# Edits to a minibinder against a PIN domain-containing protein from Cyanophyceae

Target: MILYKSVGNRRQTLIYLDTHIVVWLYAGLTAKLSDCAKHLINENKLYISPIVRLGLQYLYEIGRITEKSDDIVLELVSCLDLKVCKKDFNLIINQSVIK

Starting binder: MSRREMRAYYAAYEQFRAELEEAIASGGGVERLLERVERRLRREYGVSSFDARYFARRAHFHLVRRLRRAQ

Folding the sequences together gives this model.
Amino acid sequence: MILYKSVGNRRQTLIYLDTHIVVWLYAGLTAKLSDCAKHLINENKLYISPIVRLGLQYLYEIGRITEKSDDIVLELVSCLDLKVCKKDFNLIINQSVIK
Amino acid sequence: MSRREMRAYYAAYEQFRAELEEAIASGGGVERLLERVERRLRREYGVSSFDARYFARRAHFHLVRRLRRAQ
Repeated sequence: MILYKSVGNRRQTLIYLDTHIVVWLYAGLTAKLSDCAKHLINENKLYISPIVRLGLQYLYEIGRITEKSDDIVLELVSCLDLKVCKKDFNLIINQSVIK
Repeated sequence: MSRREMRAYYAAYEQFRAELEEAIASGGGVERLLERVERRLRREYGVSSFDARYFARRAHFHLVRRLRRAQ
């Protein structure tokens, strides 16, 4: 799921990645992303919400993924300049599903 | 991962493994190595700009992490 918002007189696109997209990126499964999704991810600031971080930790605890949430996030921060949202971002913006 | 994408990632990893020490010794050398790997992946393996950037950075990150764990 990709979300964006406009800020002031200048359009600023913020991309919030959902749990499935994060897992696909971490696993190196970039072929699962559409060309449009890849372009948006490549050209914009990327974020995850606390809900996604919680979901990743849950998947680790039930054995569906092999790495803890923090380790996955650290890798994506390094590889994609992923930003970790520390504040409650306003998610009242248009949404689209990436595949 | 497609066979092309898999080969592109391994090429990036091997190039980093071969060249990282020299790049670290040079001012800005790691950034220049990343740019060279990206260009190689786009031109020689035909991957998208996203894949080239991501695979190069992922290979770099994985190699650095492996070196730190060997200490």

All structures and binding outcomes are computed from models of the complex, not measured.

## The helix 3 face and the preceding loop

With F50L, predicted binding suffers. Binder F50, on helix 3, packs against target L25, T30, L33, K38, I41, N42 and L80. The candidate cannot be placed reliably, but leucine probably covers less of this largely nonpolar patch.

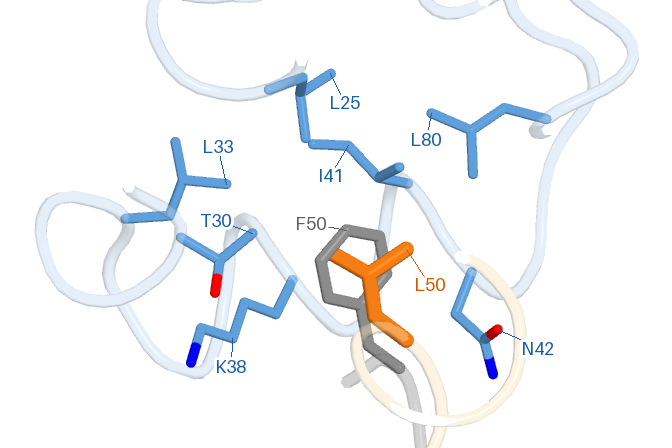
F50L among target L25, T30, L33, K38, I41, N42 and L80, with the old side chain gray, the new orange and target residues blue. In every panel, a dashed line is a polar contact in that particular model; the description keeps to bonds found in a majority of the models.

Modeling suggests that, upon M1R+F50Y+Y54V+R57A, the binder loses much affinity. In the parent sequence, M1 grazes the target, R57 rests on target C79, and Y54 hydrogen-bonds to the target L25 backbone while packing on target L25, T30, C79 and L80. Adding a hydroxyl at 50 or shortening 54 and 57 could disturb this packing, but no dependable complex shows how.

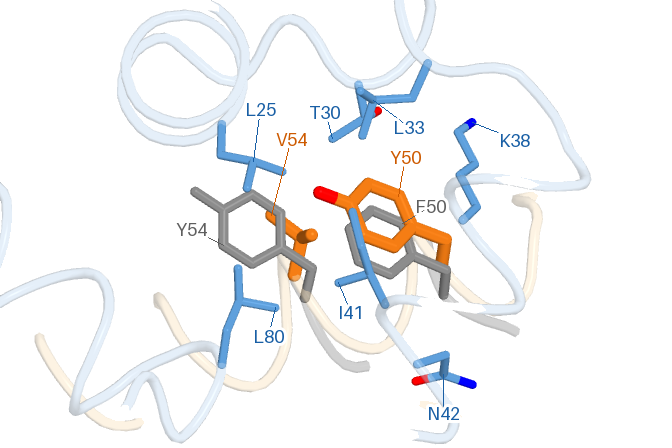
F50Y+Y54V overlaid on the earlier pose, near target L25, I41 and L80.

As for F50L+Y54K+F55Q, the binder is expected to bind far worse. Three aromatic rings leave helix 3, including F55, which only brushes target T30. The pose is uncertain, though lysine seems ill suited to the nonpolar surface under Y54.

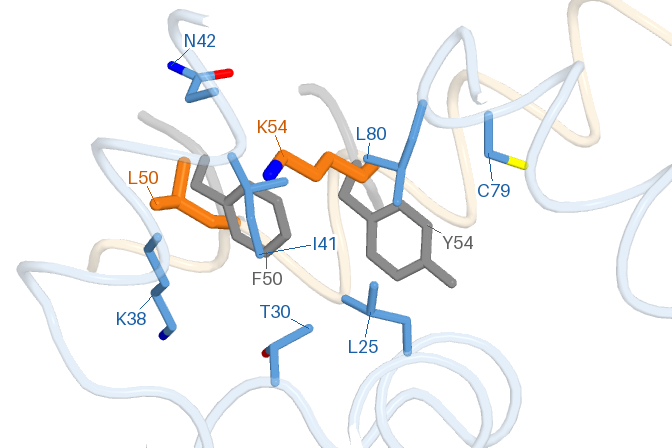
F50L+Y54K overlaid on the earlier pose, near target L25, C79 and L80.

The binder with E5D+S48A+F50W+Y54F should bind less avidly than the parent sequence. Binder E5 (helix 1) and S48 (loop) make only glancing contacts. Tryptophan may crowd the site at 50, and F54 lacks the hydrogen-bonding hydroxyl, but the new contacts are unresolved.

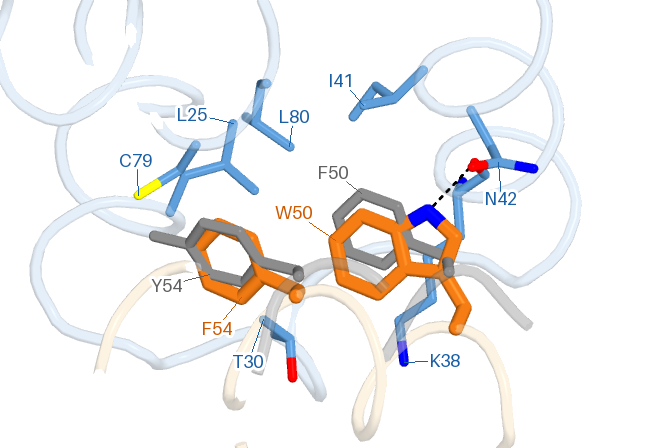
F50W+Y54F beside target L25, I41 and L80.

The R58G+F61L candidate shows greatly reduced predicted binding and no settled pose. Further along helix 3, binder R58 hydrogen-bonds to the target Y26 backbone and forms a salt bridge with target E75, while F61 covers target L74, E75, S78 and C79. Glycine can make neither side-chain bond and tends to destabilize helices, and leucine offers less surface.

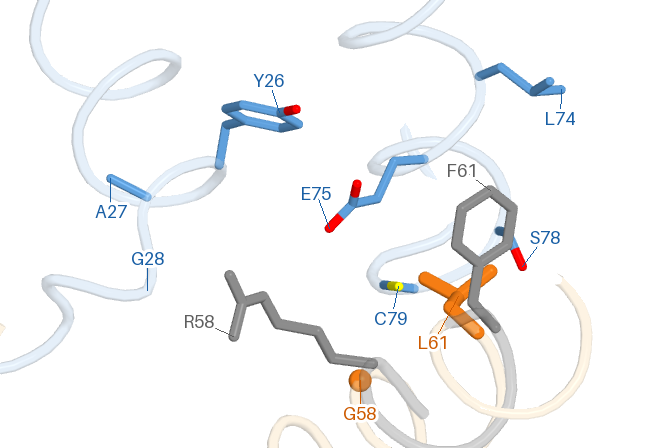
R58G+F61L overlaid on the earlier pose, near target Y26, L74 and E75.

As a variant of the parent sequence, S48A is a weaker predicted binder. Serine's faint contact with target K38 hardly explains this, and the candidate's placement is unclear. A polar side chain may help shape the loop leading into helix 3.

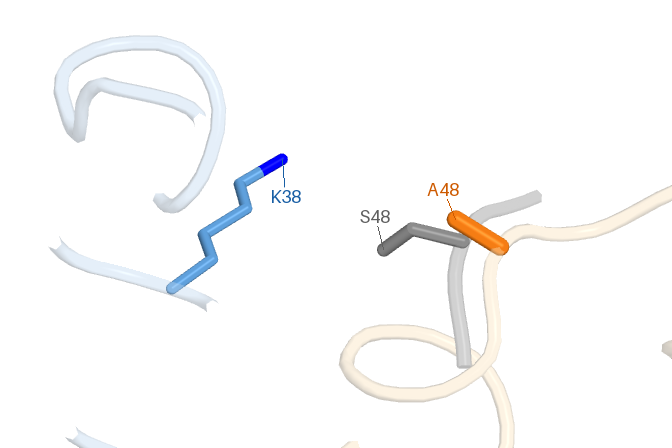
S48A beside target K38.

With F50M+F61L, predicted binding suffers badly, and no reliable pose emerges. The binder's rings at both ends of the contact face give way to nonaromatic side chains, which plausibly pack less snugly.

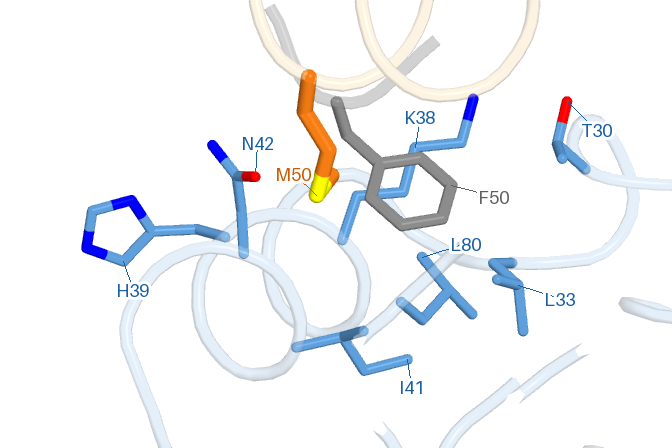
F50M overlaid on the earlier pose, near target L33, I41 and L80.

Modeling suggests that, upon R58K, the binder gains affinity. Lysine keeps the hydrogen bond to the target Y26 backbone and the salt bridge to target E75. Elsewhere, binder F50 loses target L33 and binder R53 loses its salt bridge to target D81, so the contacts do not explain the gain. This candidate becomes the parent sequence.

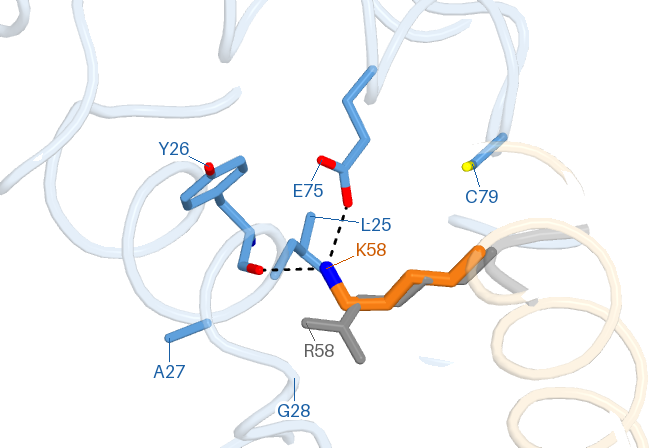
R58K beside target Y26 and E75.

## The binder's N-terminus and the interface rim

As for M1E+Y13G, the binder is expected to bind better. M1 lies against target G28, whereas E1 has no lasting contact, and neither residue at binder position 13, in helix 1, has one. Binder E5 now packs on target A31 and F55 on target T30, suggesting an indirect effect on how the binder sits. Both edits are carried forward.

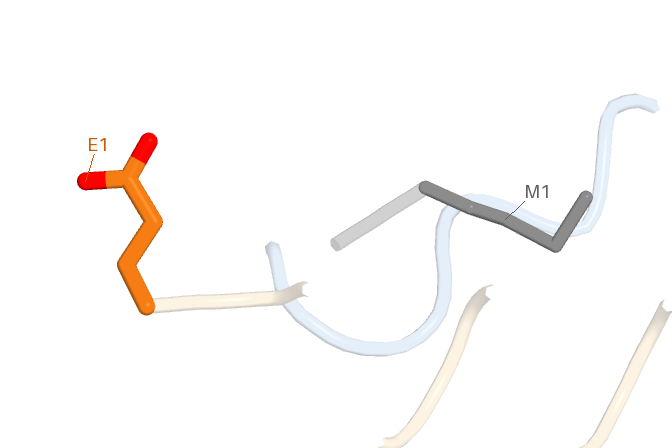
M1E, with the old binder overlaid on the new pose and no target residue near enough to draw.

The binder with Q15R+V30T+S48D should bind less avidly than the parent sequence. Binder positions 15 and 30, in helices 1 and 2, stay off the interface. D48 forms a salt bridge with target K38 but approaches the like-charged target D35. Binder F50 regains target L33 but loses target N42, and binder E5 and F61 lose target A31 and C79, respectively. Repulsion or a shifted fit may offset the new bridge.

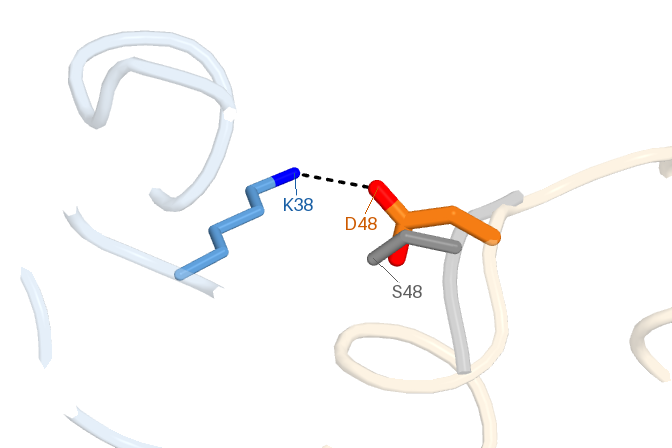
S48D beside target K38.

The E1M+V30T candidate shows sharply reduced predicted binding. The restored methionine only skims target G28 and L29, and binder Y54 loses contact with target L76, little to account for so large a drop. V30T appears in both this candidate and the previous one and might weaken helix 2, but it is never tested alone.

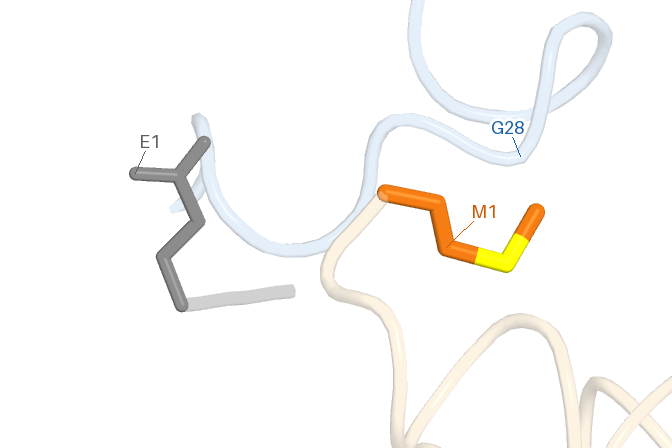
E1M near target G28, with the old binder overlaid on the new pose.

As a variant of the parent sequence, S2A+E5Y+F50L+R57W is a far weaker predicted binder, with no trustworthy pose. Binder S2 and E5 border target A31, and R57 packs on target C79 and pairs with target D81. Tryptophan cannot keep that salt bridge, and F50L is already unfavorable alone.

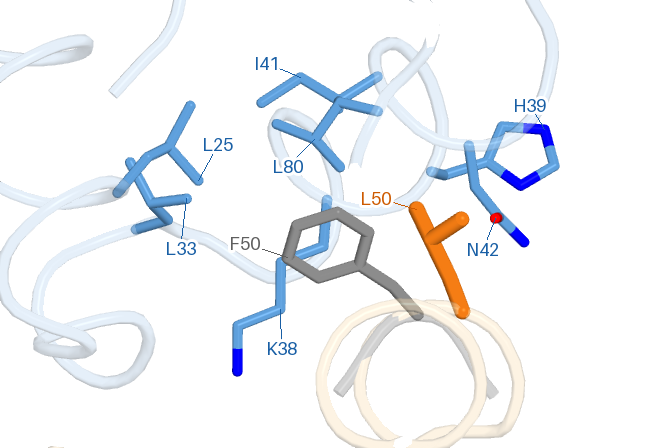
F50L overlaid on the earlier pose, near target L25, L33 and I41.

With E5D+R65K, predicted binding suffers. Binder E5 packs on target A31, but the shorter aspartate only grazes target T30 and A31, and binder F50 loses target N42. Binder position 65, late in helix 3, has no stable contact either way, so lost reach at 5 is a plausible but unproven cause.

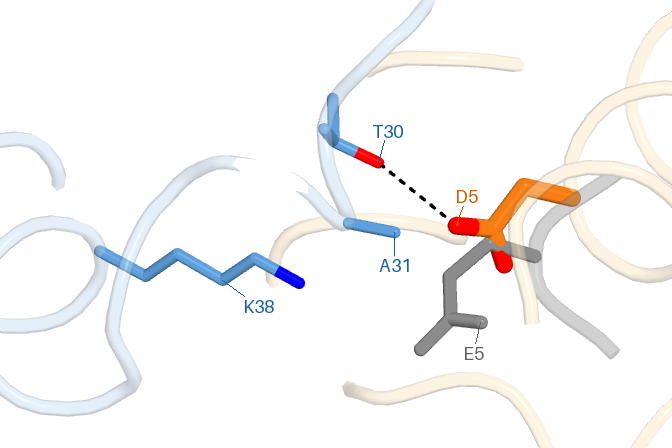
E5D beside target T30, A31 and K38.

## Helix 3 around target T30 and K38

Modeling suggests that, upon E14D+Q15R+Y54L, the binder gains affinity. The two helix 1 positions remain away from the target. L54 gives up tyrosine's hydrogen bond and packs on target L80 alone. Binder F50 gains target L33 and F55 gains target G28, while binder E5, F50 and F61 lose target A31, L80 and C79, respectively. The smaller side chain may let helix 3 settle differently, although no edit is isolated. All three enter the parent sequence.

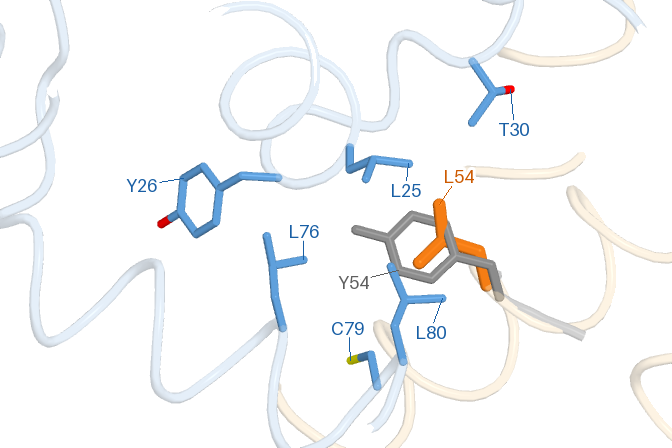
Y54L beside target L25, C79 and L80.

As for F55V, the binder is expected to bind much worse and cannot be placed with confidence. Binder F55 now packs on target G28 and T30. Valine is probably too short to reach them, and its branching suits a helix poorly.

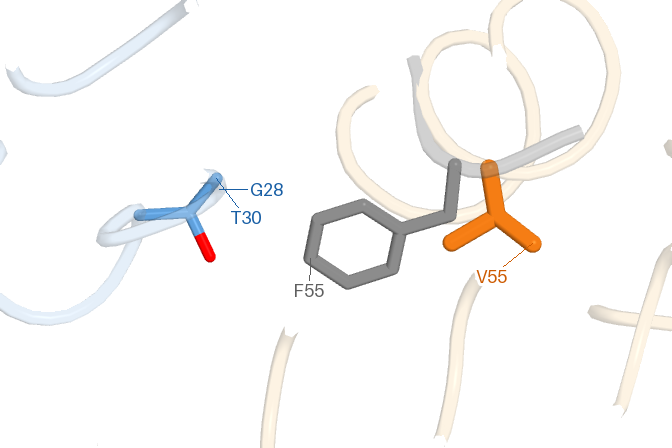
F55V beside target G28 and T30.

The binder with G28R+S48D+D51S+R69A should bind more avidly than the parent sequence. Binder positions 28 (loop) and 69 (helix 3) make no persistent contact. S51 keeps aspartate's hydrogen bond to target T30 and adds packing there, while D48 takes over the salt bridge to target K38, despite nearby target D35. Binder E5 regains target A31. The earlier S48D candidate retained D51, so one acid here may suit the target better than two, though other edits also differ. All four edits are kept.

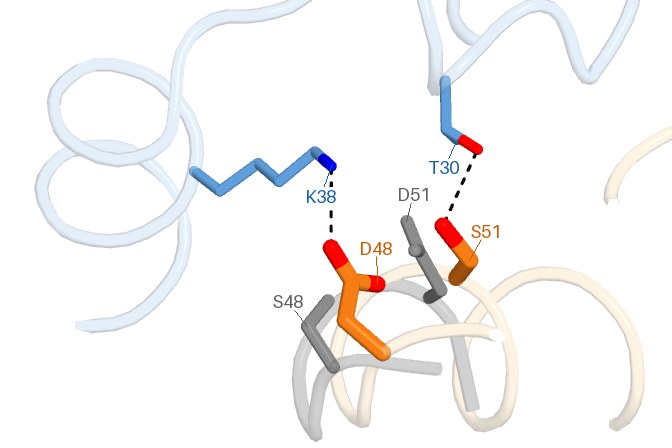
S48D+D51S beside target T30 and K38.

## What the target wants from a binder

The last candidate is the best overall, with a confidently modeled interface and far better predicted binding than the start.

Final binder: ESRREMRAYYAAGDRFRAELEEAIASGRGVERLLERVERRLRREYGVDSFSARLFARKAHFHLVRRLRAAQ

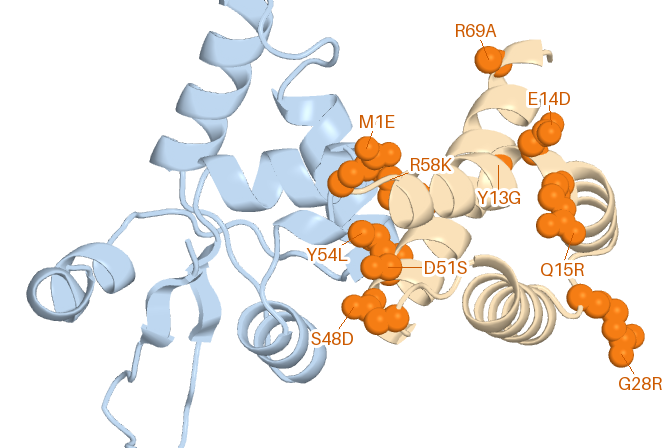
The final complex, with the target pale blue, the binder pale orange and side chains that differ from the start as orange spheres.

The predictions favor an interface carried by helix 3, with phenylalanine at binder position 50 against target L25, L33 and I41, at 55 against target G28 and T30, and, less certainly, at 61 against target L74, E75 and S78. At binder position 54, leucine on target L80 suffices.

Around this packing, they favor binder K58 reaching target E75 and the Y26 backbone, D48 paired with target K38, and S51 bonded to target T30. Binder E5 on target A31, R53 on target N42, R57 on target C79 and H62 on target E75 complete the modeled interface.

The clearest edits to avoid are F50L, F55V and S48A, each predicted to weaken binding alone. Other replacements for binder F50, along with R58G, F61L, E5D and V30T, are disfavored only in combinations and warrant caution.